Student: My target is a DUF6894 domain-containing protein from Microvirga, possibly just one domain of it: MPRFFVHVRSNGHCWSYDEFGLDFPDVETARRRTLRAAHDLIGVFAARGQDPRDHAVEIENEAGEVVWHMPFSELFLRDL

The starting binder is a nanobody: DVQLVESGGGVVQPGGSLRLSCVASGYSISYFNMGWYRQAPGKEREKVAHINIDGRTVYADSAKGRFTISRDESKNTVYLQMNSLRPEDTAAYYCRAFDPDTFDRYWGQGTLVTVSS

The predicted pose of the binder on its target:
């Protein structure tokens, strides 16, 4: 089962570097799980007074290639 | 930009040892998460090990107990000590520098390791 690494970048800083990764059957499954987790992180950023538009998430495969990238601004553009 | 040059590959018999080196130029390795990847013929590239800027190391299951990643900041060099080599370790080995501030990734050209009797 392929392994994927989910990293979170803050403007000019690494907020979270995924050292171990998790196994998912495919990129689609990894992306869906990441989206659900990203909703939880919005609250964490807001509580710290941080602009979500300064944050992004990446999914990296085991080859070290980026297979998906999403700015957090895309999660709630309507509410911002 | 950082440039990475791997060396130390070669042909060894099963059970043998090799030490790979990755010399960086342009920037200090202290600013990067450094890693080793490998690609065997006909297979996808896979992570072998990495060492973070704080010195913490992580190994793939296939490497645990046999391989050791280390760094020497005075030589701007990252090493992969490979012991108890097996034919399935035959691959091109690539050094990677990951900038945790920019998420930029830099790759070496690779060094070939062949384990055969």
């Amino acid at each position: 089962m392929p392994r994927f690494f989910v990293h979170v970048r803050s403007n000019g800083h690494c907020w979270s570097y995924d050292e171990f990764g998790l196994d998912f059957p495919d990129v689609e499954t990894a992306r869906r799980r990441t989206l659900r987790a990203a909703h939880d992180l919005i609250g964490v950023f807001a509580a710290r007074g941080q602009d979500p538009r300064d944050h992004a998430v990446e999914i990296e495969n085991e080859a070290g290639e980026v297979v998906w990238h999403m700015p957090f601004s895309e999660l709630f553009l309507r509410d911002l | 930009d950082v440039q990475l040059v791997e060396s130390g590959g070669g042909v060894v018999q099963p059970g043998g040892s090799l030490r790979l080196s990755c010399v960086a130029s342009g920037y200090s390795i202290s600013y990067f998460n450094m890693g080793w990847y490998r690609q065997a013929p006909g297979k996808e590239r896979e992570k072998v090990a990495h060492i973070n800027i704080d010195g913490r190391t992580v190994y793939a299951d296939s490497a645990k107990g046999r391989f050791t990643i280390s760094r020497d900041e005075s030589k701007n060099t990252v090493y992969l000590q490979m012991n108890s080599l097996r034919p399935e370790d035959t691959a091109a080995y690539y050094c990677r520098a990951f900038d945790p501030d920019t998420f930029d990734r830099y790759w070496g050209q690779g060094t070939l390791v062949t384990v055969s009797s």

Where is the site?

Tutor: It spans strand residues, including the target's His7, Arg9, Cys14, Glu58 and Glu60, and loops carrying Tyr17, Glu19, Phe20 and Glu62 through Val66. Numbering is sequential along each chain, with no antibody scheme. All structures and binding effects here are computed estimates that experiments would have to confirm.

Student: Does combining H50Y, R96Q and P100E improve or worsen binding?

Tutor: It is predicted to worsen it. The binder's His50 lies against the target's Tyr17 and Glu19, Arg96 forms a salt bridge with Glu60, and Pro100 shares a backbone hydrogen bond with Cys14. The variant cannot be placed reliably, and any of the substitutions could be responsible.

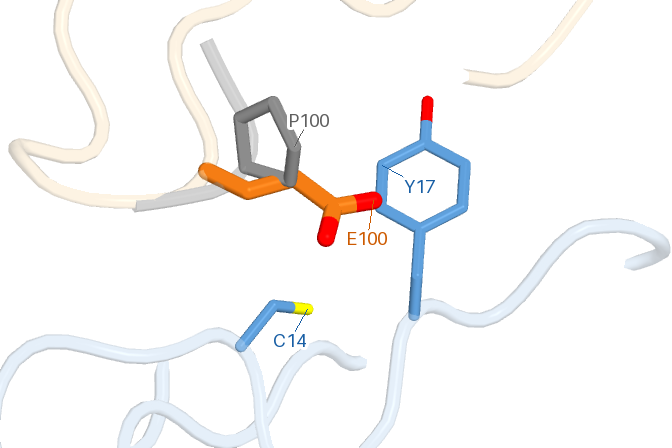
P100E near the target's Cys14 and Tyr17, with the old side chain gray, the new one orange and target residues blue. The close-ups each come from a single predicted structure, whose polar contacts are dashed; only those that persist from model to model count as bonds in the text.

Student: Hypothetically, would R105I make the binder worse or better?

Tutor: Far worse, by prediction. Arg105 in CDR3 forms salt bridges with the target's Glu58 and Glu60. Isoleucine offers these acids neither charge nor hydrogen bonds, which probably explains why no dependable binding mode emerges.

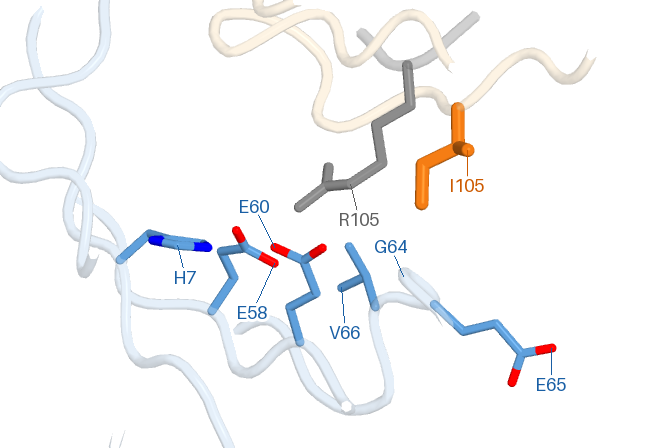
R105I near the target's Glu58 and Glu60.

Student: So if I introduce F98M, does binding go down?

Tutor: Yes, predicted binding drops sharply. Phe98 in CDR3 rests against the target's Tyr17. The new arrangement is uncertain, but a flexible methionine may be a poor replacement for a flat ring against tyrosine.

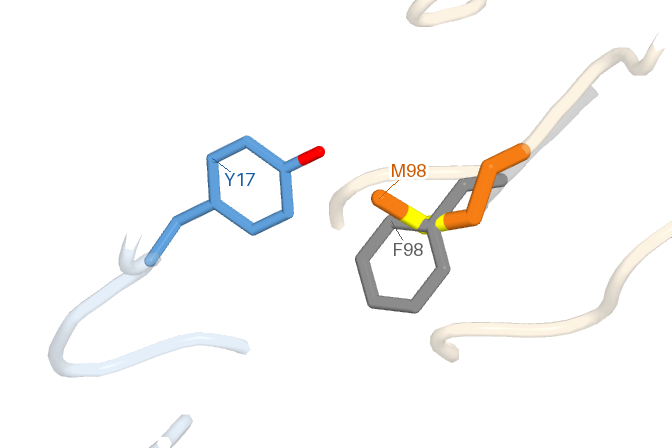
F98M beside the target's Tyr17.

Student: I only have budget for improvements. Does H50M with P100S and R105Q qualify?

Tutor: It doesn't; modelled binding falls steeply, with no trustworthy placement. This changes the binder's contacts with Tyr17, Glu19 and Cys14 while removing the charge facing Glu58 and Glu60. That charge is a plausible cause, though it isn't isolated here.

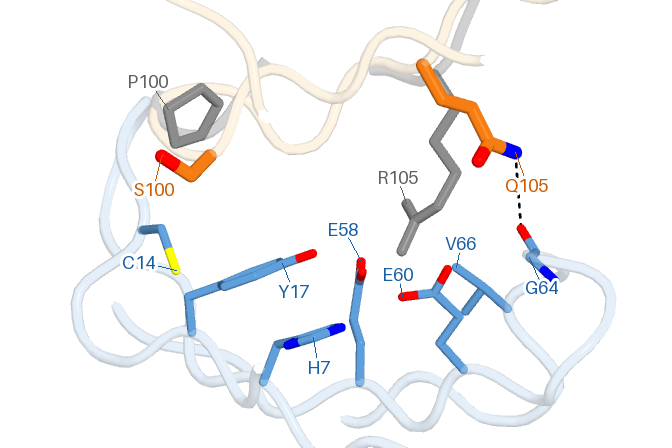
R105Q and P100S with the target's Cys14, Glu58 and Glu60.

Student: Following N33F, V58R and F98R, how does the binder compare with the current lead?

Tutor: It is expected to bind worse, so the starting design remains the lead. Asn33 in CDR1 only grazes the target's Tyr17, Phe98 lies against it, and Val58 in CDR2 meets Glu19 and Phe20. Arginine near Glu19 sounds attractive, but the variant's position is too uncertain to show any pairing.

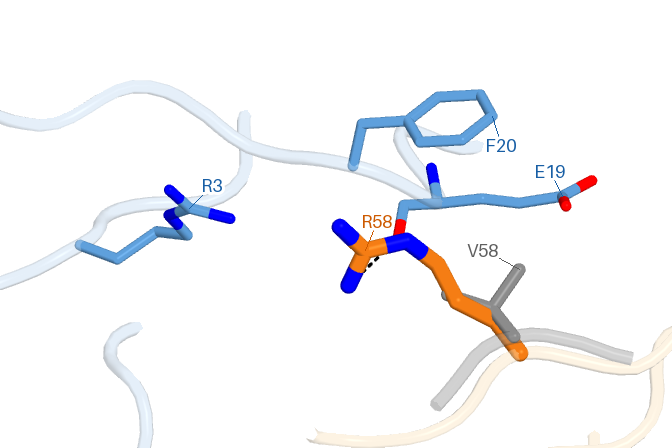
V58R near the target's Glu19 and Phe20.

Student: Does binding get worse or better with D101Q?

Tutor: Better, the prediction says, and this becomes the current lead. Asp101 in CDR3 only brushes the target's Arg9, Gly12, His13 and Cys14, whereas glutamine settles against Gly12. The closer fit may help, as may shedding a negative charge near a largely acidic site.

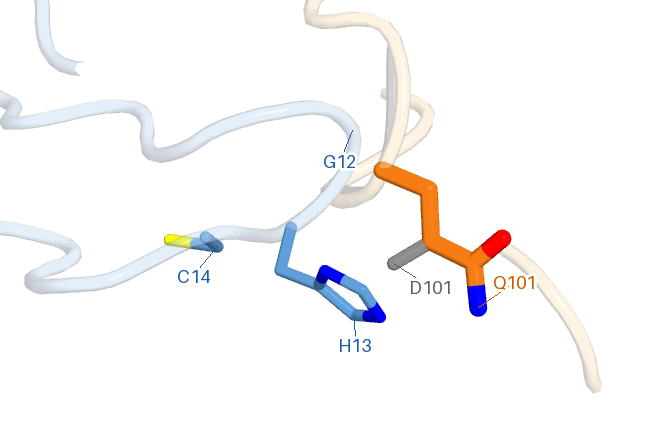
D101Q with the target's Gly12, His13 and Cys14.

Student: Can you tell me whether Q101S improves or worsens binding?

Tutor: Neither; it looks neutral in the prediction, so Gln101 stays. Serine makes only glancing contact with the target's Gly12 and His13. That suggests the earlier gain owes more to removing aspartate than to glutamine's fit.

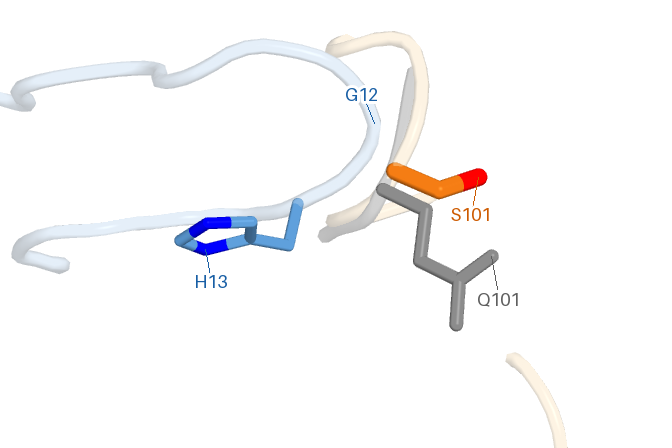
Q101S beside the target's Gly12 and His13.

Student: Would H50K make the binder worse or better?

Tutor: Much worse, as modelled. His50 in CDR2 sits against the target's Glu19, and with lysine no convincing complex forms. An opposite charge is apparently not enough; the compact ring may fit where a long chain does not.

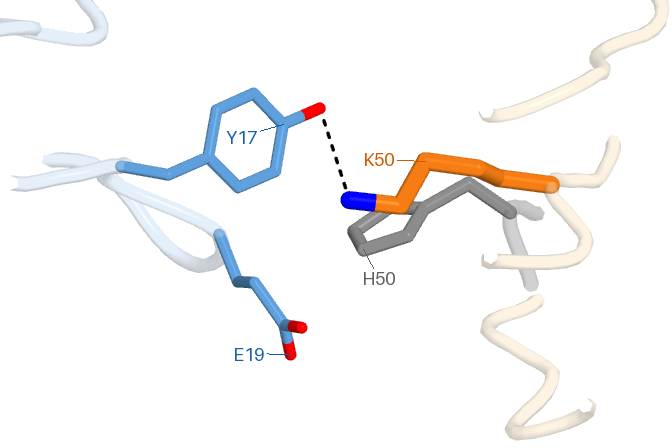
H50K near the target's Tyr17 and Glu19.

Student: If I introduce F103L, does binding go down?

Tutor: Yes, a large drop is predicted. Phe103 in CDR3 nestles among the target's His7, Val8, Arg9, Cys14 and Glu58. Leucine is also hydrophobic, but its shorter, branched shape may not span that patch. Its placement remains unresolved.

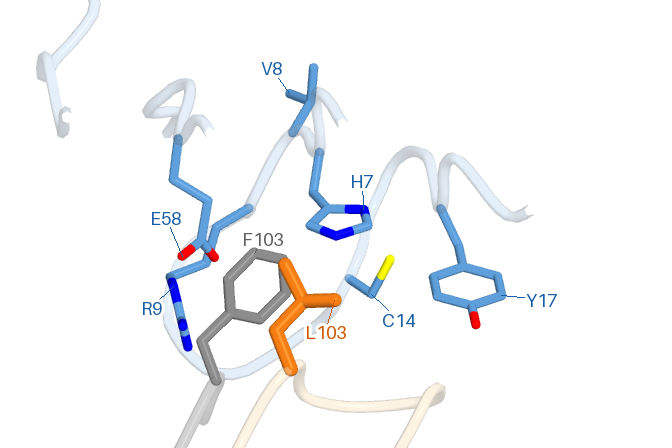
F103L among the target's His7, Val8, Arg9, Cys14 and Glu58.

Student: Does N33S with F98M and T102S earn a place in my budget?

Tutor: It doesn't; computed binding goes far down, leaving no reliable structure. The binder's Asn33 and Thr102 merely skim the target's Tyr17 and Arg9, respectively. F98M, which removes the ring against Tyr17, is damaging alone and could suffice to explain this.

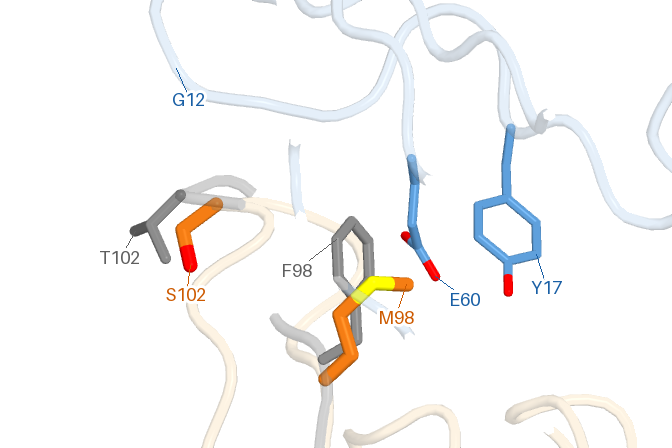
F98M and T102S with the target's Gly12, Tyr17 and Glu60.

Student: After N52H, R96N and R105H, how does the binder compare with the current lead?

Tutor: It is predicted to bind far worse. Asn52 hydrogen-bonds to the target's Glu19, Arg96 holds Glu60 and the Gly64 backbone, and Arg105 bridges Glu58 and Glu60. The variant's geometry is uncertain, but shorter, mostly uncharged replacements for both arginines probably leave those acids unsatisfied.

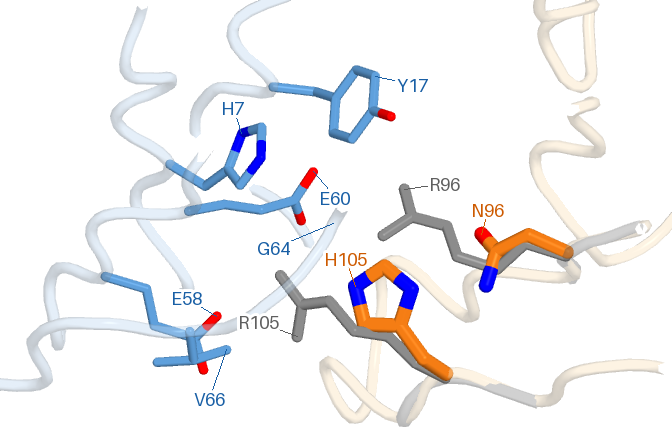
R105H and R96N, laid onto the earlier design's pose, near the target's Glu58, Glu60 and Gly64.

Student: Does binding get worse or better with R96K, F98R and F103M?

Tutor: Far worse, most likely, with no credible modelled placement. Lysine keeps Arg96's charge but has fewer ways to hydrogen-bond with the target's Glu60 and Gly64. The rings facing Tyr17 and the patch around Arg9 also go, so the blame cannot be divided.

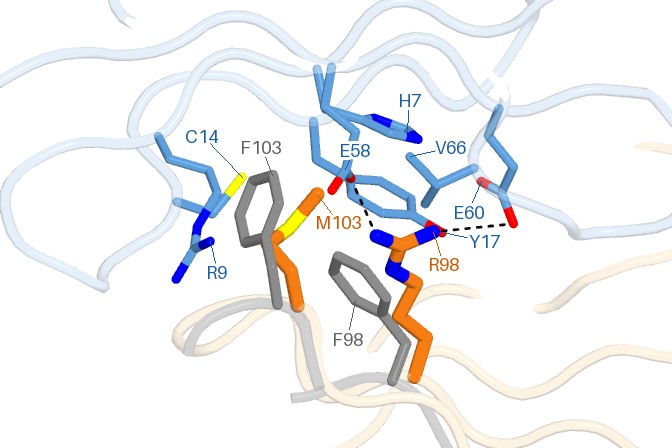
F103M and F98R with the target's Arg9, Cys14 and Tyr17.

Student: Do H50F, V58D and Q101R together improve or worsen binding?

Tutor: They worsen predicted binding greatly. The binder's His50 and Val58 both touch the target's Glu19, and Gln101 touches Gly12. Aspartate could repel Glu19, and phenylalanine cannot hydrogen-bond to it, but without a dependable structure these are guesses.

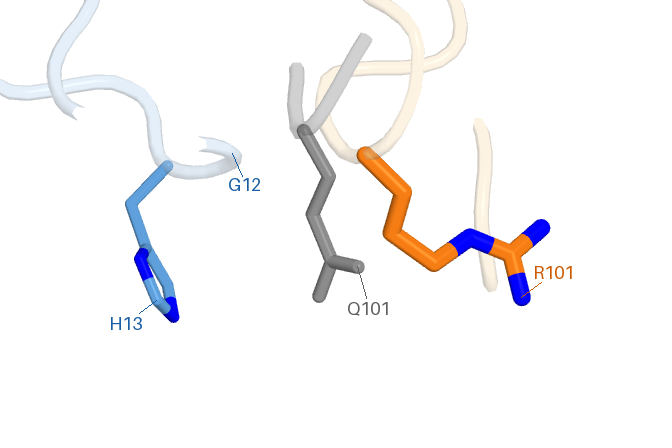
Q101R, laid onto the earlier design's pose, near the target's Gly12 and His13.

Student: Hypothetically, would N33I make the binder worse or better?

Tutor: Better, by prediction, and it joins D101Q in the current lead. Where asparagine hardly reaches the target's Tyr17, isoleucine lies against both Tyr17 and Trp15, plausibly because a hydrophobic side chain suits those rings. The binder's His50 gains a hydrogen bond to Glu19 and Pro100 meets Trp15, although Pro100's backbone bond and Phe103's contact with Cys14 are lost.

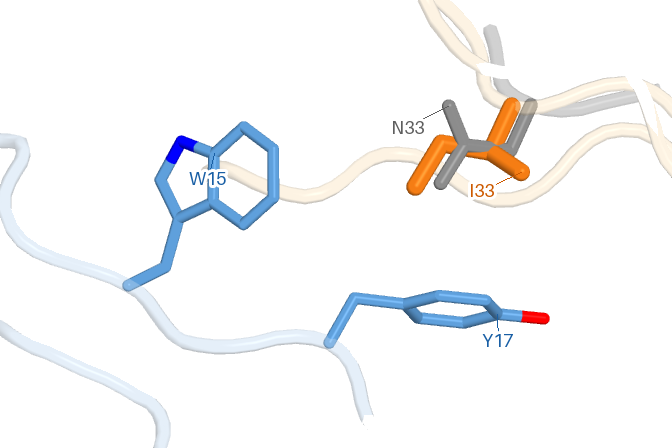
N33I beside the target's Trp15 and Tyr17.

Student: So if I introduce S28T, I53V and F103M, does binding go down?

Tutor: No, predicted binding goes up, and all three enter the current lead. Binder position 28 has no lasting target contact either way, and Val53 gives up isoleucine's contact with the target's Trp15. Met103 keeps Arg9 and Glu58 while trading His7 and Val8 for His13 and Cys14.

The binder's Ile33 and Pro100 also leave Trp15, but Pro100 regains its backbone bond with Cys14, Phe98 reaches Cys14, and Thr102 gains a backbone hydrogen bond to Arg9. Methionine's long, unbranched chain may adapt where leucine cannot, though no single substitution can take the credit.

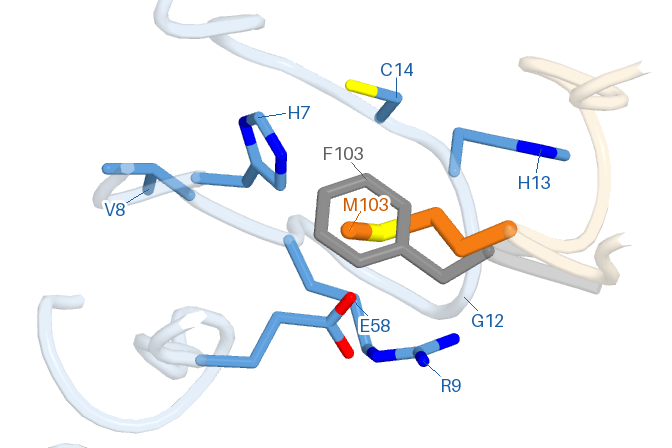
F103M among the target's Arg9, His13, Cys14 and Glu58.

Student: On my improvements-only budget, does R105L qualify?

Tutor: It doesn't; expected binding falls heavily, and the complex is poorly defined. Like isoleucine, leucine cannot replace the salt bridges to the target's Glu58 and Glu60.

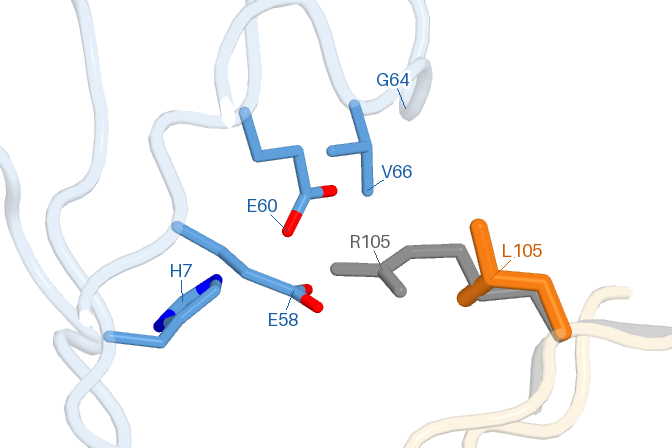
R105L near the target's Glu58 and Glu60.

Student: Following R105Y, how does the binder compare with the current lead?

Tutor: It binds far worse in the prediction. Tyr105 hydrogen-bonds to the target's Glu60 and lies against it and Val66, while the binder's Tyr37 also bonds to Glu60. Yet the salt bridges to Glu58 and Glu60 are gone, and neutral contacts apparently cannot compensate.

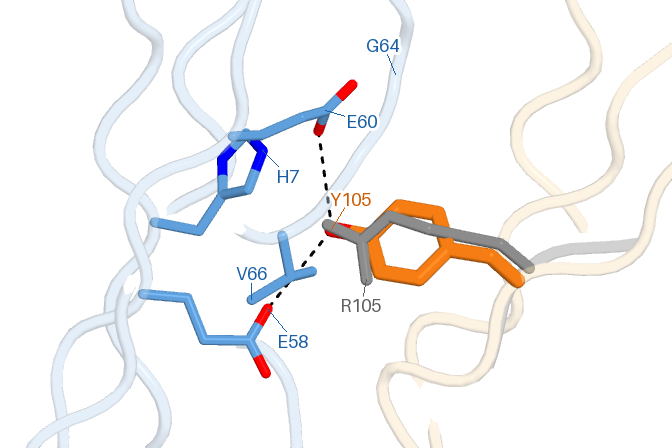
R105Y with the target's Glu58, Glu60 and Val66.

Student: Does binding get worse or better with N52T, V58I and R96F?

Tutor: Much worse, as computed. Ile58 retains valine's contacts with the target's Glu19 and Phe20. Thr52 touches Glu19 without asparagine's hydrogen bond, and His50 loses Glu19 altogether. Phe96 makes no lasting contact, forfeiting arginine's bonds to Tyr17, Glu60 and Gly64. The binder's Lys47 picks up a salt bridge to Glu60, but the combined polar losses probably outweigh it.

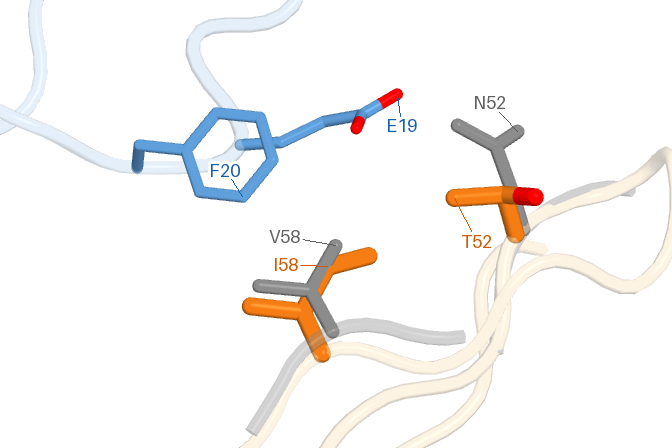
V58I and N52T beside the target's Glu19 and Phe20.

Student: Can you tell me whether F32L improves or worsens binding?

Tutor: Neither; predicted binding is about the same, so Phe32 stays. Neither side chain at this CDR1 position makes sustained contact with the target, which fits the result.

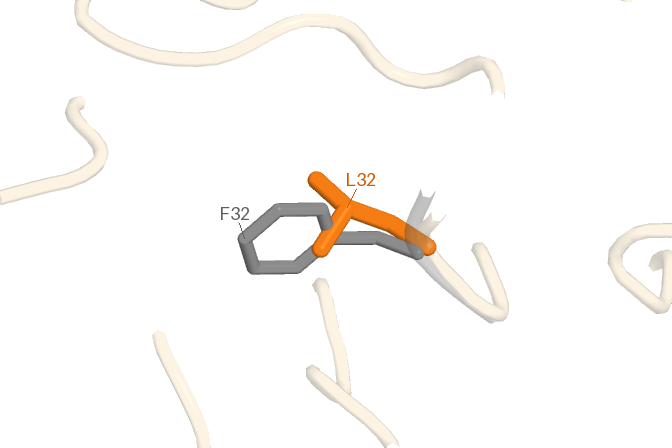
F32L, with no target residue close enough to be drawn.

Student: Which design is best overall?

Tutor: The one carrying S28T, N33I, I53V, D101Q and F103M. It is predicted to bind far better than the start, with a confidently modelled interface: DVQLVESGGGVVQPGGSLRLSCVASGYTISYFIMGWYRQAPGKEREKVAHINVDGRTVYADSAKGRFTISRDESKNTVYLQMNSLRPEDTAAYYCRAFDPQTMDRYWGQGTLVTVSS

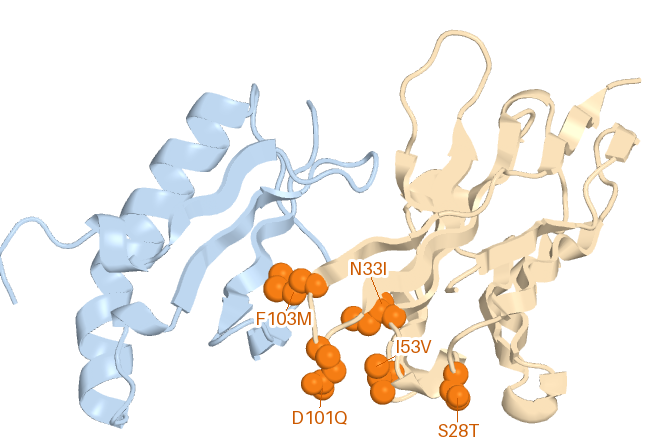
The whole final complex, with the target pale blue, the binder pale orange and side chains that differ from the start as orange spheres.

Student: What does this target want from a binder?

Tutor: The predictions favor arginines at binder positions 105 and 96, the first pairing with the target's Glu58 and Glu60, the second with Glu60, Tyr17 and Gly64. Around the target's Glu19, they favor the binder's polar His50, Asn52 and Arg56, with Val58 alongside. Tyr17 suits an aromatic Phe98 and a hydrophobic Ile33.

Near the target's Arg9, His13 and Cys14, they favor methionine or phenylalanine at binder position 103, neutral glutamine or serine at 101, and backbone bonds from Pro100 and Thr102. The framework's Tyr37, Arg45, Lys47 and Trp107 meet the target's Glu62 to Gly64, though their importance is untested.

Above all, the predictions warn against removing Arg105's charge. They also disfavor lysine at binder position 50, methionine at 98, leucine at 103 and, more mildly, aspartate at 101.